# Fitting a nanobody to a helix-turn-helix protein

The starting design is a nanobody that sits with its CDR2 and CDR3 loops against a helix-turn-helix domain-containing protein from Nocardiopsaceae. None of these binders has been made or assayed, so all structures and binding effects are predictions.

Target: MRATAQLDPSGAAPDKTSLRQRSASQLWSVHETAAYLCVPEKTLYRWRYMETGPPSHRVGRYVRYVPDEVHAWVLQQP

Starting nanobody: QVQLVESGGGLVQAGGSLRLSCAASGRTSSINEMGWFRRAPGKEREFVATIILSLDLTFYTDSVKGRFTISRDHAKNTVSLQMNSLRPEDTAVYYCAAAGGDELLAYEENVDYWGQGTRVTVSA

A model of the two together, with the target as the first chain:
């Protein structure tokens, strides 16, 4: 049973927190970020044009969001 | 590859109107945004207007808001720029621009494809 020391003793399916954590560890697209914030994609475009909204990063010709930076930005809103 | 061809430029008196068109051909399914830049004599090329095709979302530089309207023909991969209340300072070569990524076309460095330009001259 030494091989099972690496297994979750409960044997339960991953809970929502575990799945959320995996999603939070990757960069988010414009679409994913809009879904997380519950705003239309056009809102993210308007914010970037106005140079406001959550921080974003250029990756090639695409825009990506770092989940922790989006979370921090949310906590700073009035 | 994508090719962009502008049309509709010309000479017009101040206060007049002109309509530019840009037709895209080639691998156009990769394009998410189209727009217009202009270069006046002796100046750097500047952003004028853009439309994000998937969202029908438009942006304009401040000096043209209320006078210029960008629109697209969903069936033809064509965007148009209706220019009303033209002023001599609108005199420039107008370039169609397109991009397939998420970056805003408002920044010239994000443009993937350029047209050859069409000249607009607005006389006093």
């Amino acid at each position: 049973m030494r091989a099972t020391a690496q297994l979750d003793p409960s044997g339960a399916a991953p809970d929502k927190t575990s799945l959320r954590q995996r999603s939070a560890s990757q960069l988010w697209s414009v679409h994913e970020t809009a879904a997380y914030l519950c705003v239309p994609e056009k809102t993210l475009y308007r914010w970037r044009y106005m140079e406001t909204g959550p921080p974003s990063h250029r990756v090639g010709r695409y825009v990506r969001y770092v989940p922790d930076e989006v979370h921090a930005w949310v906590l700073q809103q009035p | 590859q994508v090719q962009l061809v502008e049309s509709g430029g010309g000479l017009v008196q101040a206060g007049g109107s002109l309509r530019l068109s840009c037709a895209a051909s080639g691998r156009t399914s990769s394009i998410n945004e189209m727009g217009w830049f202009r270069r006046a004599p002796g100046k750097e090329r500047e952003f004028v207007a853009t439309i994000i095709l998937s969202l029908d979302l438009t942006f304009y530089t401040d000096s043209v808001k209320g006078r210029f309207t960008i629109s697209r023909d969903h069936a033809k991969n064509t965007v148009s720029l209706q220019m009303n209340s033209l002023r001599p300072e609108d005199t420039a070569v107008y370039y169609c621009a397109a991009a397939g990524g998420d970056e805003l076309l408002a920044y010239e460095e994000n443009v993937d494809y350029w047209g050859q330009g069409t000249r607009v001259t607005v006389s006093a």

Numbering is sequential along each chain. In CDR2, Ile52, Leu55, Leu57 and Phe59 cover a helical patch around target Tyr45 and Tyr49, joined by Leu104 of CDR3. Three acidic CDR3 residues, Asp102, Glu103 and Asp112, pair with target Arg64, Arg58 and Arg61, respectively. Each variant is built on and compared with the reference, the best design so far.

## Leu57Ile

Problem: Binder Leu57 rests against target Lys42, Tyr45 and Arg46. What does its isomer isoleucine do?

Solution: It underperforms badly in silico. No reliable pose emerges, so contacts cannot explain the result.

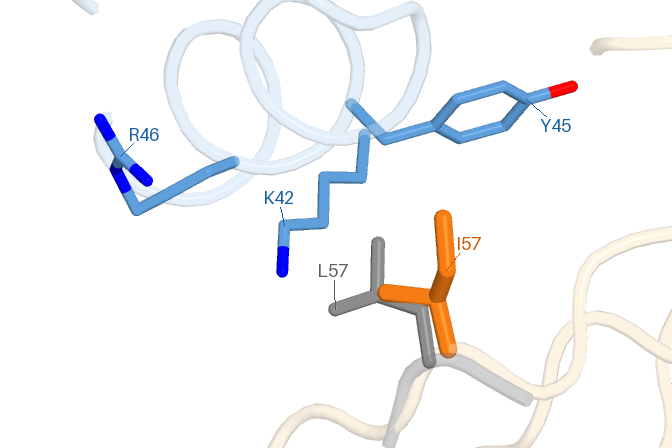
Leu57Ile beside target Lys42, Tyr45 and Arg46, with the old side chain gray, the new one orange and target residues blue. These views use one predicted model apiece and draw its polar contacts as dashes; only those that persist from model to model count as bonds in the text.

## Phe59Tyr

Problem: Binder Phe59 lies against target Tyr45, Arg46 and Tyr49. What follows from adding a hydroxyl?

Solution: The substitution is predicted to weaken binding. The pose is uncertain, leaving the cause open.

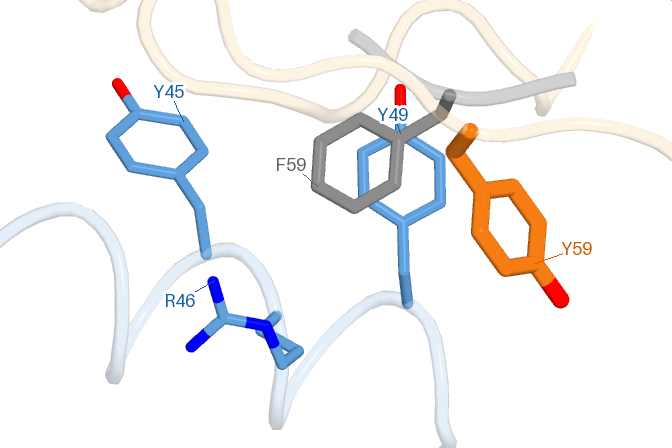
Phe59Tyr beside target Tyr45, Arg46 and Tyr49.

## Ala106Lys

Problem: In CDR3, Ala106 touches target Tyr49. How does a long, positive side chain fare?

Solution: It comes out far ahead in the prediction and enters the reference. Lys106 keeps the contact and adds a hydrogen bond to the backbone of target Tyr49, probably anchoring the loop.

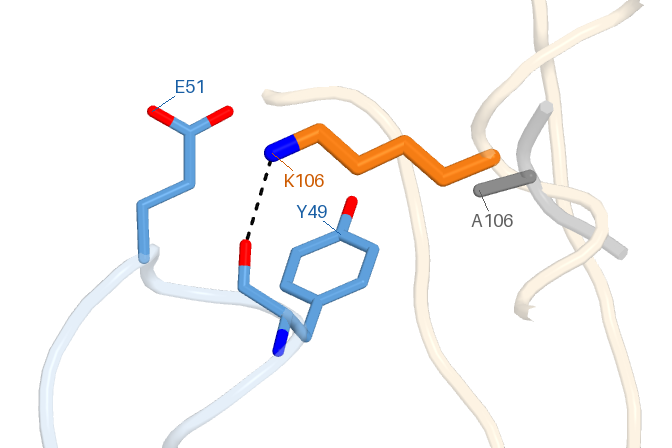
Ala106Lys beside target Tyr49 and Glu51.

## Asp102Thr and Glu103Asp

Problem: Binder Asp102 pairs with target Arg64, touches Tyr62 and Val63, and hydrogen-bonds to Arg48, Arg61 and Val63. Binder Glu103 pairs with target Arg58 and touches Val63. What if one turns neutral and the other shortens?

Solution: The pair is computed to be strongly unfavorable. Asp103 retains its salt bridge, whereas Thr102 keeps its hydrogen bonds but loses the Arg64 bridge and Val63 packing, the likelier cost.

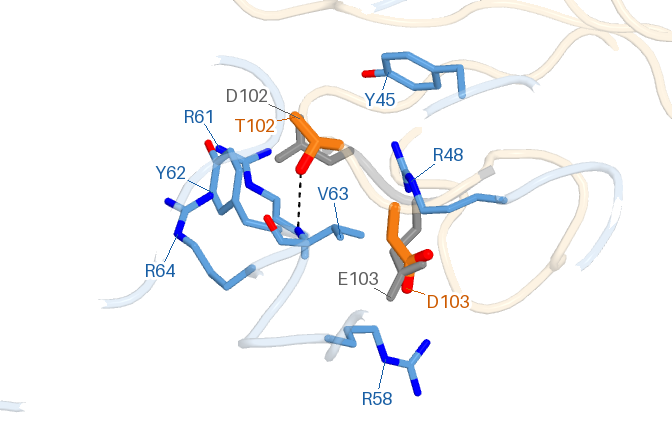
Asp102Thr and Glu103Asp near target Arg58, Val63 and Arg64.

## Asn110Trp

Problem: In CDR3, Asn110 hydrogen-bonds to target Arg58. What does a large aromatic ring change?

Solution: The prediction is about level, and the reference stays. Trp110 covers target Arg58, Arg61 and Val63, but binder Glu103 loses its packing against Arg58 and Val63, suggesting competition for one surface.

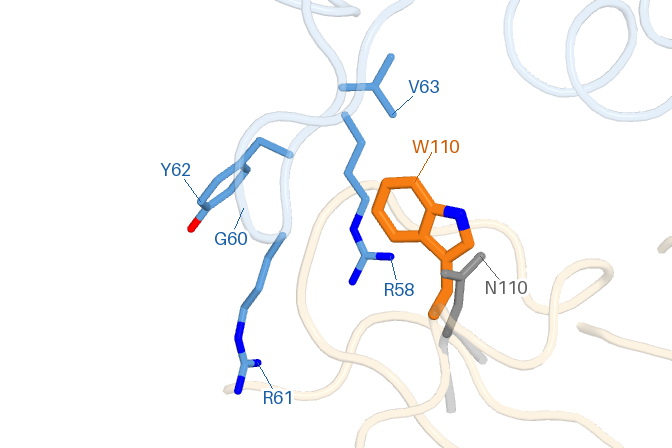
Asn110Trp beside target Arg58, Arg61 and Val63.

## Asn32Gln, Glu103Asp and Asp112Gln

Problem: In CDR1, Asn32 grazes target Tyr45, while binder Glu103 and Asp112 pair with target Arg58 and Arg61. How do these substitutions combine?

Solution: The variant outperforms in silico and becomes the reference. Gln32 has no stable contact, Asp103 keeps its bridge and bonds backbone to backbone with target Arg61, and Gln112 rests against that arginine. Binder Lys106 also gains a salt bridge to target Glu51, which may help, though no substitution can be credited alone.

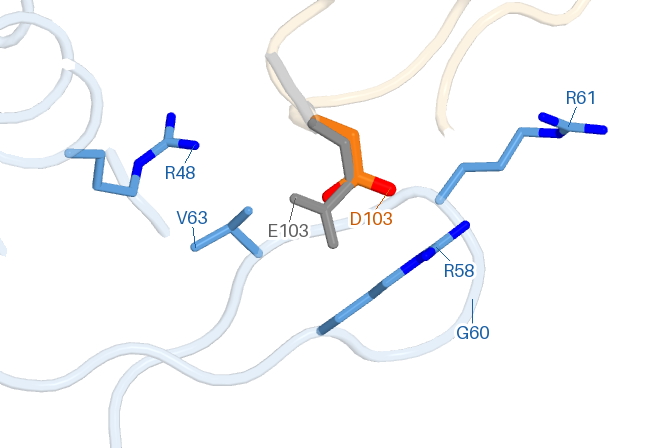
Glu103Asp beside target Arg58 and Arg61.

## Leu57Lys and Asp102Phe

Problem: Binder Leu57 contacts target Lys42, Tyr45 and Arg46, and binder Asp102 pairs with target Arg64. What if the first turns positive and the second aromatic?

Solution: The variant comes out far behind in the prediction, with no dependable pose. Charge repulsion at 57 and a missing acid at 102 are both plausible causes.

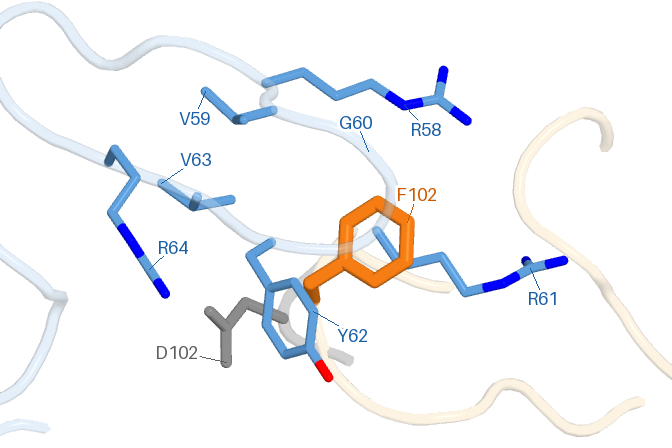
Asp102Phe, laid onto the earlier design's pose, near target Arg61, Tyr62, Val63 and Arg64.

## Asp102Trp

Problem: Binder Asp102 bonds to the backbone of target Arg61 and Val63, beside Arg64. How does tryptophan compare?

Solution: It is predicted to weaken binding greatly. Trp102 spreads over target Arg58, Arg61, Tyr62 and Val63, but both bonds and the salt bridge vanish, and binder Leu57 loses some packing. Bulk seems a poor replacement for these polar contacts.

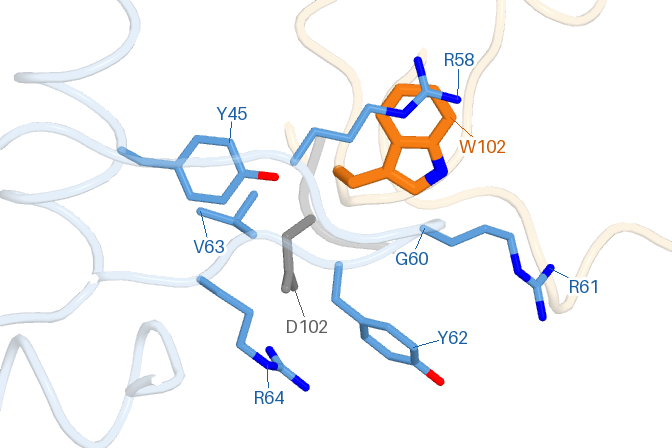
Asp102Trp beside target Arg58, Arg61, Tyr62, Val63 and Arg64.

## Asp102Gly

Problem: Binder Asp102 lies along target Arg61 to Arg64. What happens without its side chain?

Solution: The variant underperforms heavily in silico. Gly102 keeps only its backbone hydrogen bond to target Arg48, suggesting that aspartate holds the loop against the strand.

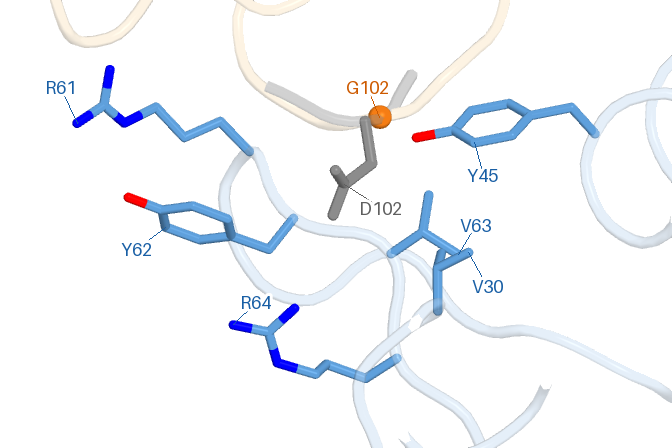
Asp102Gly near target Arg61, Val63 and Arg64.

## Asp102Thr and Gln112Asp

Problem: Binder Asp102 pairs with target Arg64, and binder Gln112 touches target Arg61. What if the charge moves from 102 to 112?

Solution: The move is computed to be very unfavorable. Asp112 bridges to target Arg61, and binder Asp103 switches from target Arg58 to Arg48. Thr102 lacks the Arg64 bridge, for which a charge elsewhere apparently cannot compensate.

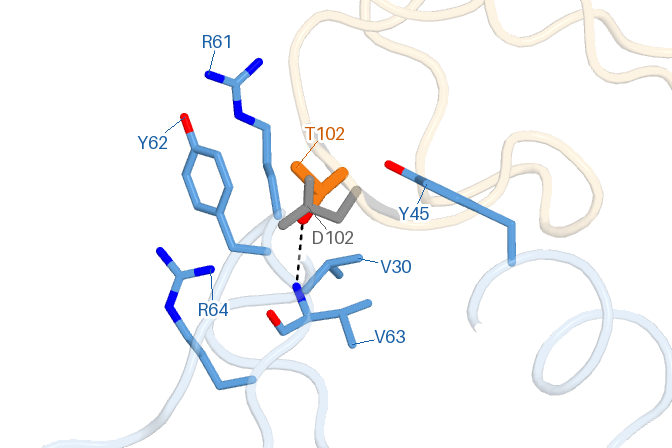
Asp102Thr near target Tyr62, Val63 and Arg64.

## Asp103Gly and Asn110Trp

Problem: Binder Asp103 and Asn110 both engage target Arg58, by salt bridge and hydrogen bond. What if one shrinks while the other grows?

Solution: The pair is predicted to strengthen binding and is carried forward. Gly103 only brushes the target, Trp110 covers target Arg58, Arg61, Tyr62 and Val63, and the backbone of binder Glu109 bonds to Arg58. Since tryptophan makes little difference alongside Glu103, a small neighbor may give it room, although the reference has also changed elsewhere.

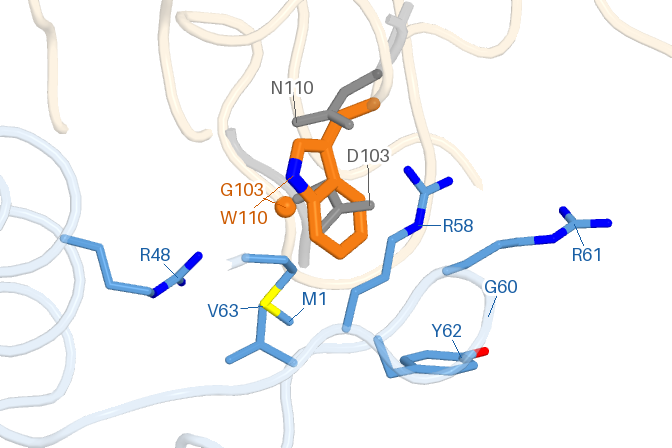
Asp103Gly and Asn110Trp beside target Arg58, Arg61, Tyr62 and Val63.

## Lys106Ala and Trp110Asn

Problem: Binder Lys106 engages target Tyr49 and Glu51, while binder Trp110 lies across target Arg58, Arg61, Tyr62 and Val63. What does restoring both original residues do?

Solution: The variant falls far behind in the prediction. Ala106 merely touches Tyr49, and Asn110 only hydrogen-bonds to Arg58. The lost polar links and aromatic packing probably both matter.

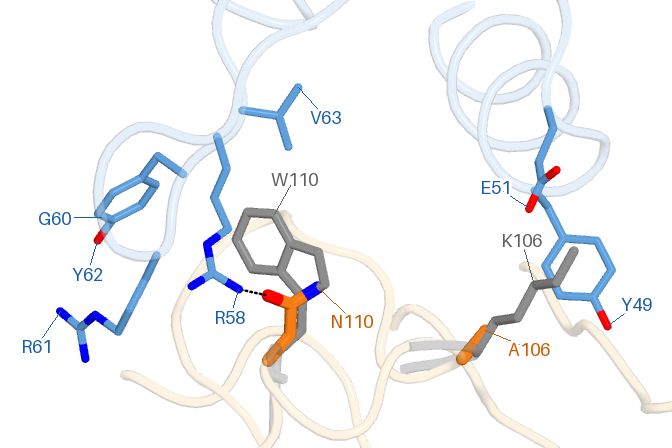
Lys106Ala and Trp110Asn near target Tyr49, Glu51, Arg58 and Tyr62.

## Gly103Pro, Trp110Asn and Gln112Asp

Problem: Binder Gly103 skims target Arg61 and nearby residues, while binder Trp110 and Gln112 both press against that arginine. How does this trio fare?

Solution: It is computed to be strongly unfavorable. Asp112 gains a salt bridge, but Pro103 and Asn110 scarcely reach the target, and binder Glu109 loses its bond to target Arg58. Losing the ring is a likely cost, and proline may also constrain the loop.

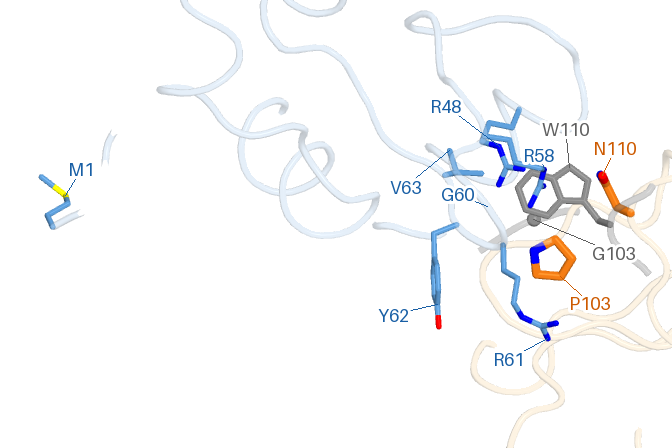
Gly103Pro and Trp110Asn near target Arg48, Arg58 and Arg61.

## Gly103Ala and Gln112Asp

Problem: Binder Gly103 grazes target Tyr45, Arg48, Arg61 and Val63, and binder Gln112 touches target Arg61. What do an added methyl and an acid bring?

Solution: The variant roughly ties in silico, leaving the reference unchanged. Ala103 makes only glancing contact, and Asp112 bridges to Arg61. Alanine seems small enough to fit.

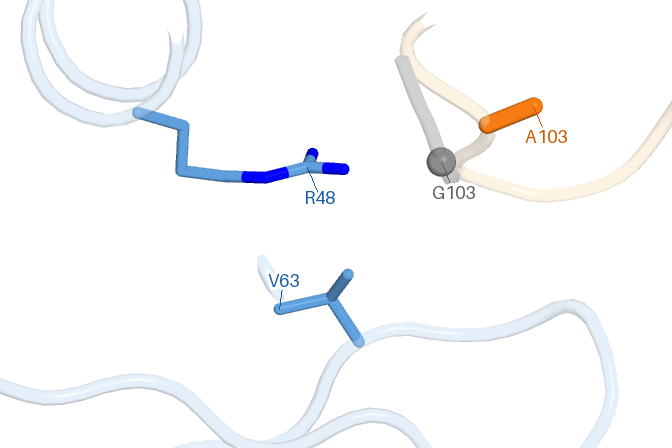
Gly103Ala beside target Arg48 and Val63.

## Phe59Tyr and Asp102Ser

Problem: Binder Phe59 meets target Tyr45, Arg46 and Tyr49, and binder Asp102 engages the target strand at Arg64. What if both carry hydroxyls?

Solution: Binding is predicted to weaken sharply. Tyr59 bonds to the Arg46 backbone but stays packed only against Tyr49, while Ser102 keeps just its backbone bond to target Arg48. Either loss could contribute.

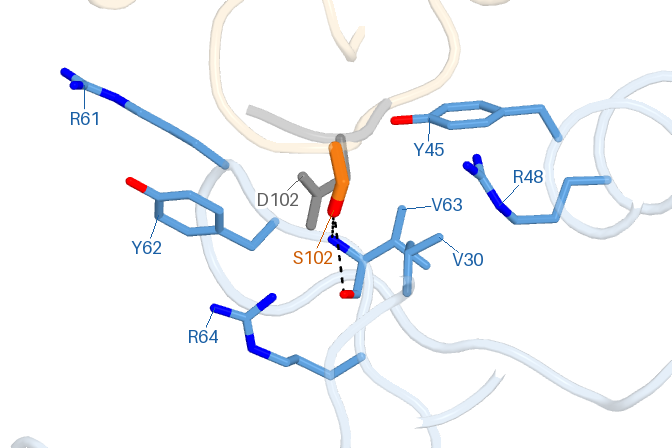
Asp102Ser near target Arg48, Val63 and Arg64.

## Asp102Thr and Val111Ile

Problem: Binder Asp102 touches target Val30 as well as the strand, while Val111 in CDR3 has no lasting contact. How does this pairing do?

Solution: It comes out behind in the prediction. Thr102 gives up the strand for packing and a hydrogen bond with target Tyr45, apparently an inadequate trade. Ile111 adds no stable contact.

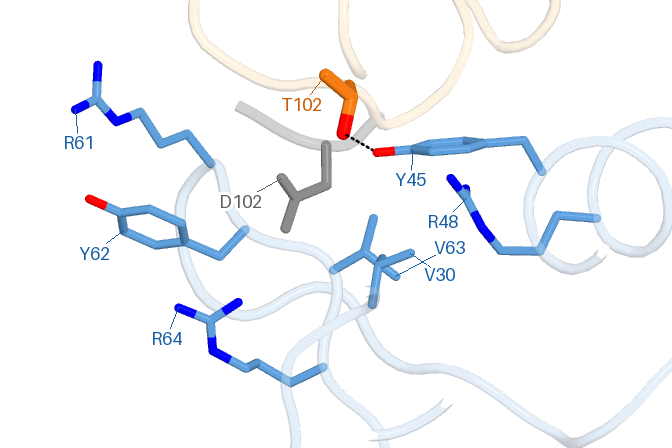
Asp102Thr near target Val30, Tyr45, Arg48 and Arg64.

## Gln112Asp

Problem: Binder Gln112 leans on target Arg61. What does aspartate do on its own?

Solution: It is computed to be about neutral, so the reference stands. Asp112 replaces packing with a salt bridge, perhaps offset by the cost of shedding water from the charges.

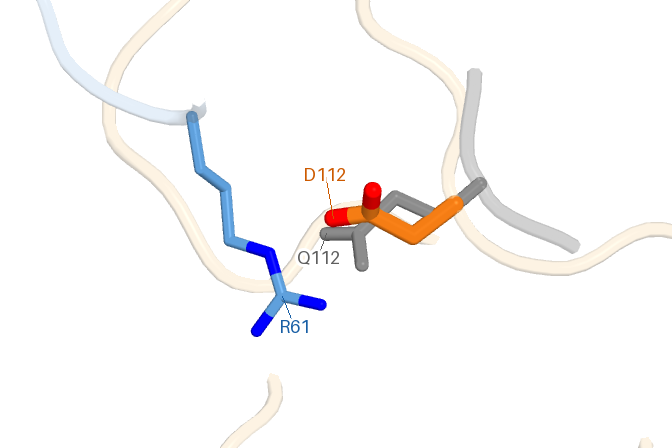
Gln112Asp beside target Arg61.

## Leu104Glu and Trp110Asn

Problem: Binder Leu104 nestles among target Tyr45, Arg48 and Tyr49, and binder Trp110 covers the surface around target Arg58. What if both become polar?

Solution: The variant underperforms severely in silico. Glu104 bridges to target Arg48 and Arg58 but leaves both tyrosines, and Asn110 reaches only Arg58. The new charge pairs seem unable to repay the lost packing.

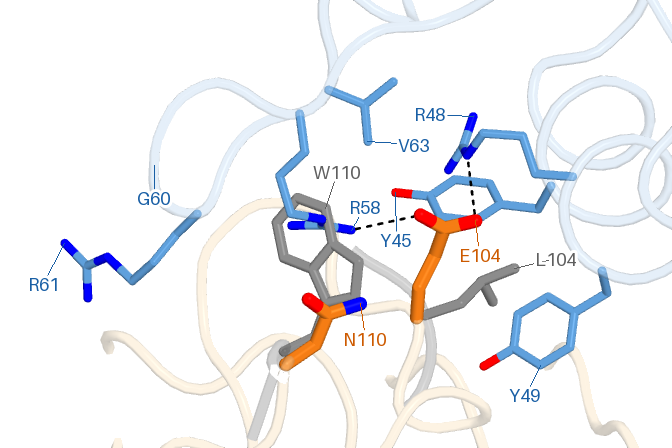
Leu104Glu and Trp110Asn near target Tyr45, Arg48, Tyr49 and Arg58.

## Gly101Gln and Gly103Glu

Problem: In CDR3, Gly101 skims target Arg61 and Tyr62, and Gly103 also lies lightly against Arg61. What do long side chains do here?

Solution: They are computed to be highly unfavorable. Both contact Arg61, and Gln101 meets Tyr62 while binder Trp110 loses it. Crowding or reduced backbone freedom may be responsible.

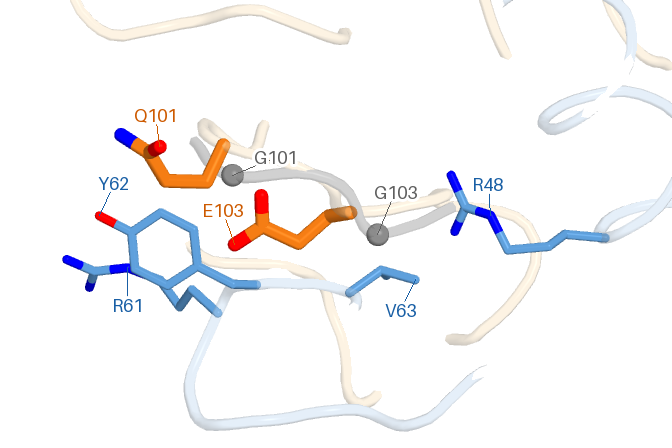
Gly101Gln and Gly103Glu near target Arg61 and Tyr62.

## What this target wants

The best design carries Asn32Gln, Glu103Gly, Ala106Lys, Asn110Trp and Asp112Gln. It comes out far ahead of the start in the prediction, with a confidently modelled interface.

Final nanobody: QVQLVESGGGLVQAGGSLRLSCAASGRTSSIQEMGWFRRAPGKEREFVATIILSLDLTFYTDSVKGRFTISRDHAKNTVSLQMNSLRPEDTAVYYCAAAGGDGLLKYEEWVQYWGQGTRVTVSA

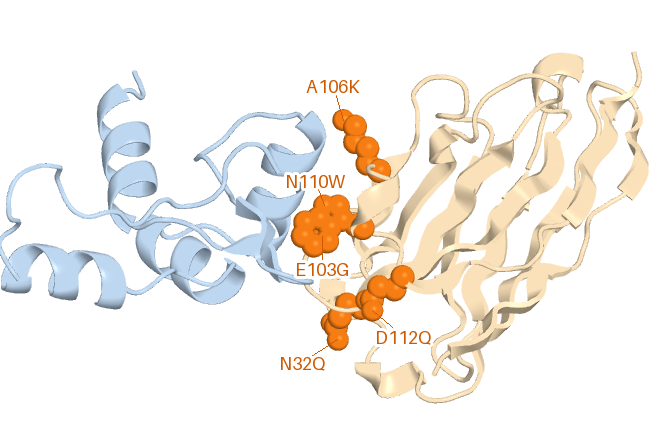
The final complex, with the target pale blue, the binder pale orange and side chains that differ from the start as orange spheres.

On the target's helical patch around Tyr45 and Tyr49, the predictions favor hydrophobic cover from binder Leu57, Phe59 and probably Leu104. Beside them they favor lysine at 106, which reaches the backbone of target Tyr49 and the charge of Glu51.

On the arginine-rich strands, they favor aspartate at binder position 102, paired with target Arg64, and tryptophan at 110 together with glycine or alanine at 103. Position 112 accepts glutamine or aspartate. They argue against replacing Asp102, making even conservative substitutions at 57 or 59, enlarging 101 and 103 together, or trading the packing at 104 and 110 for polar contacts.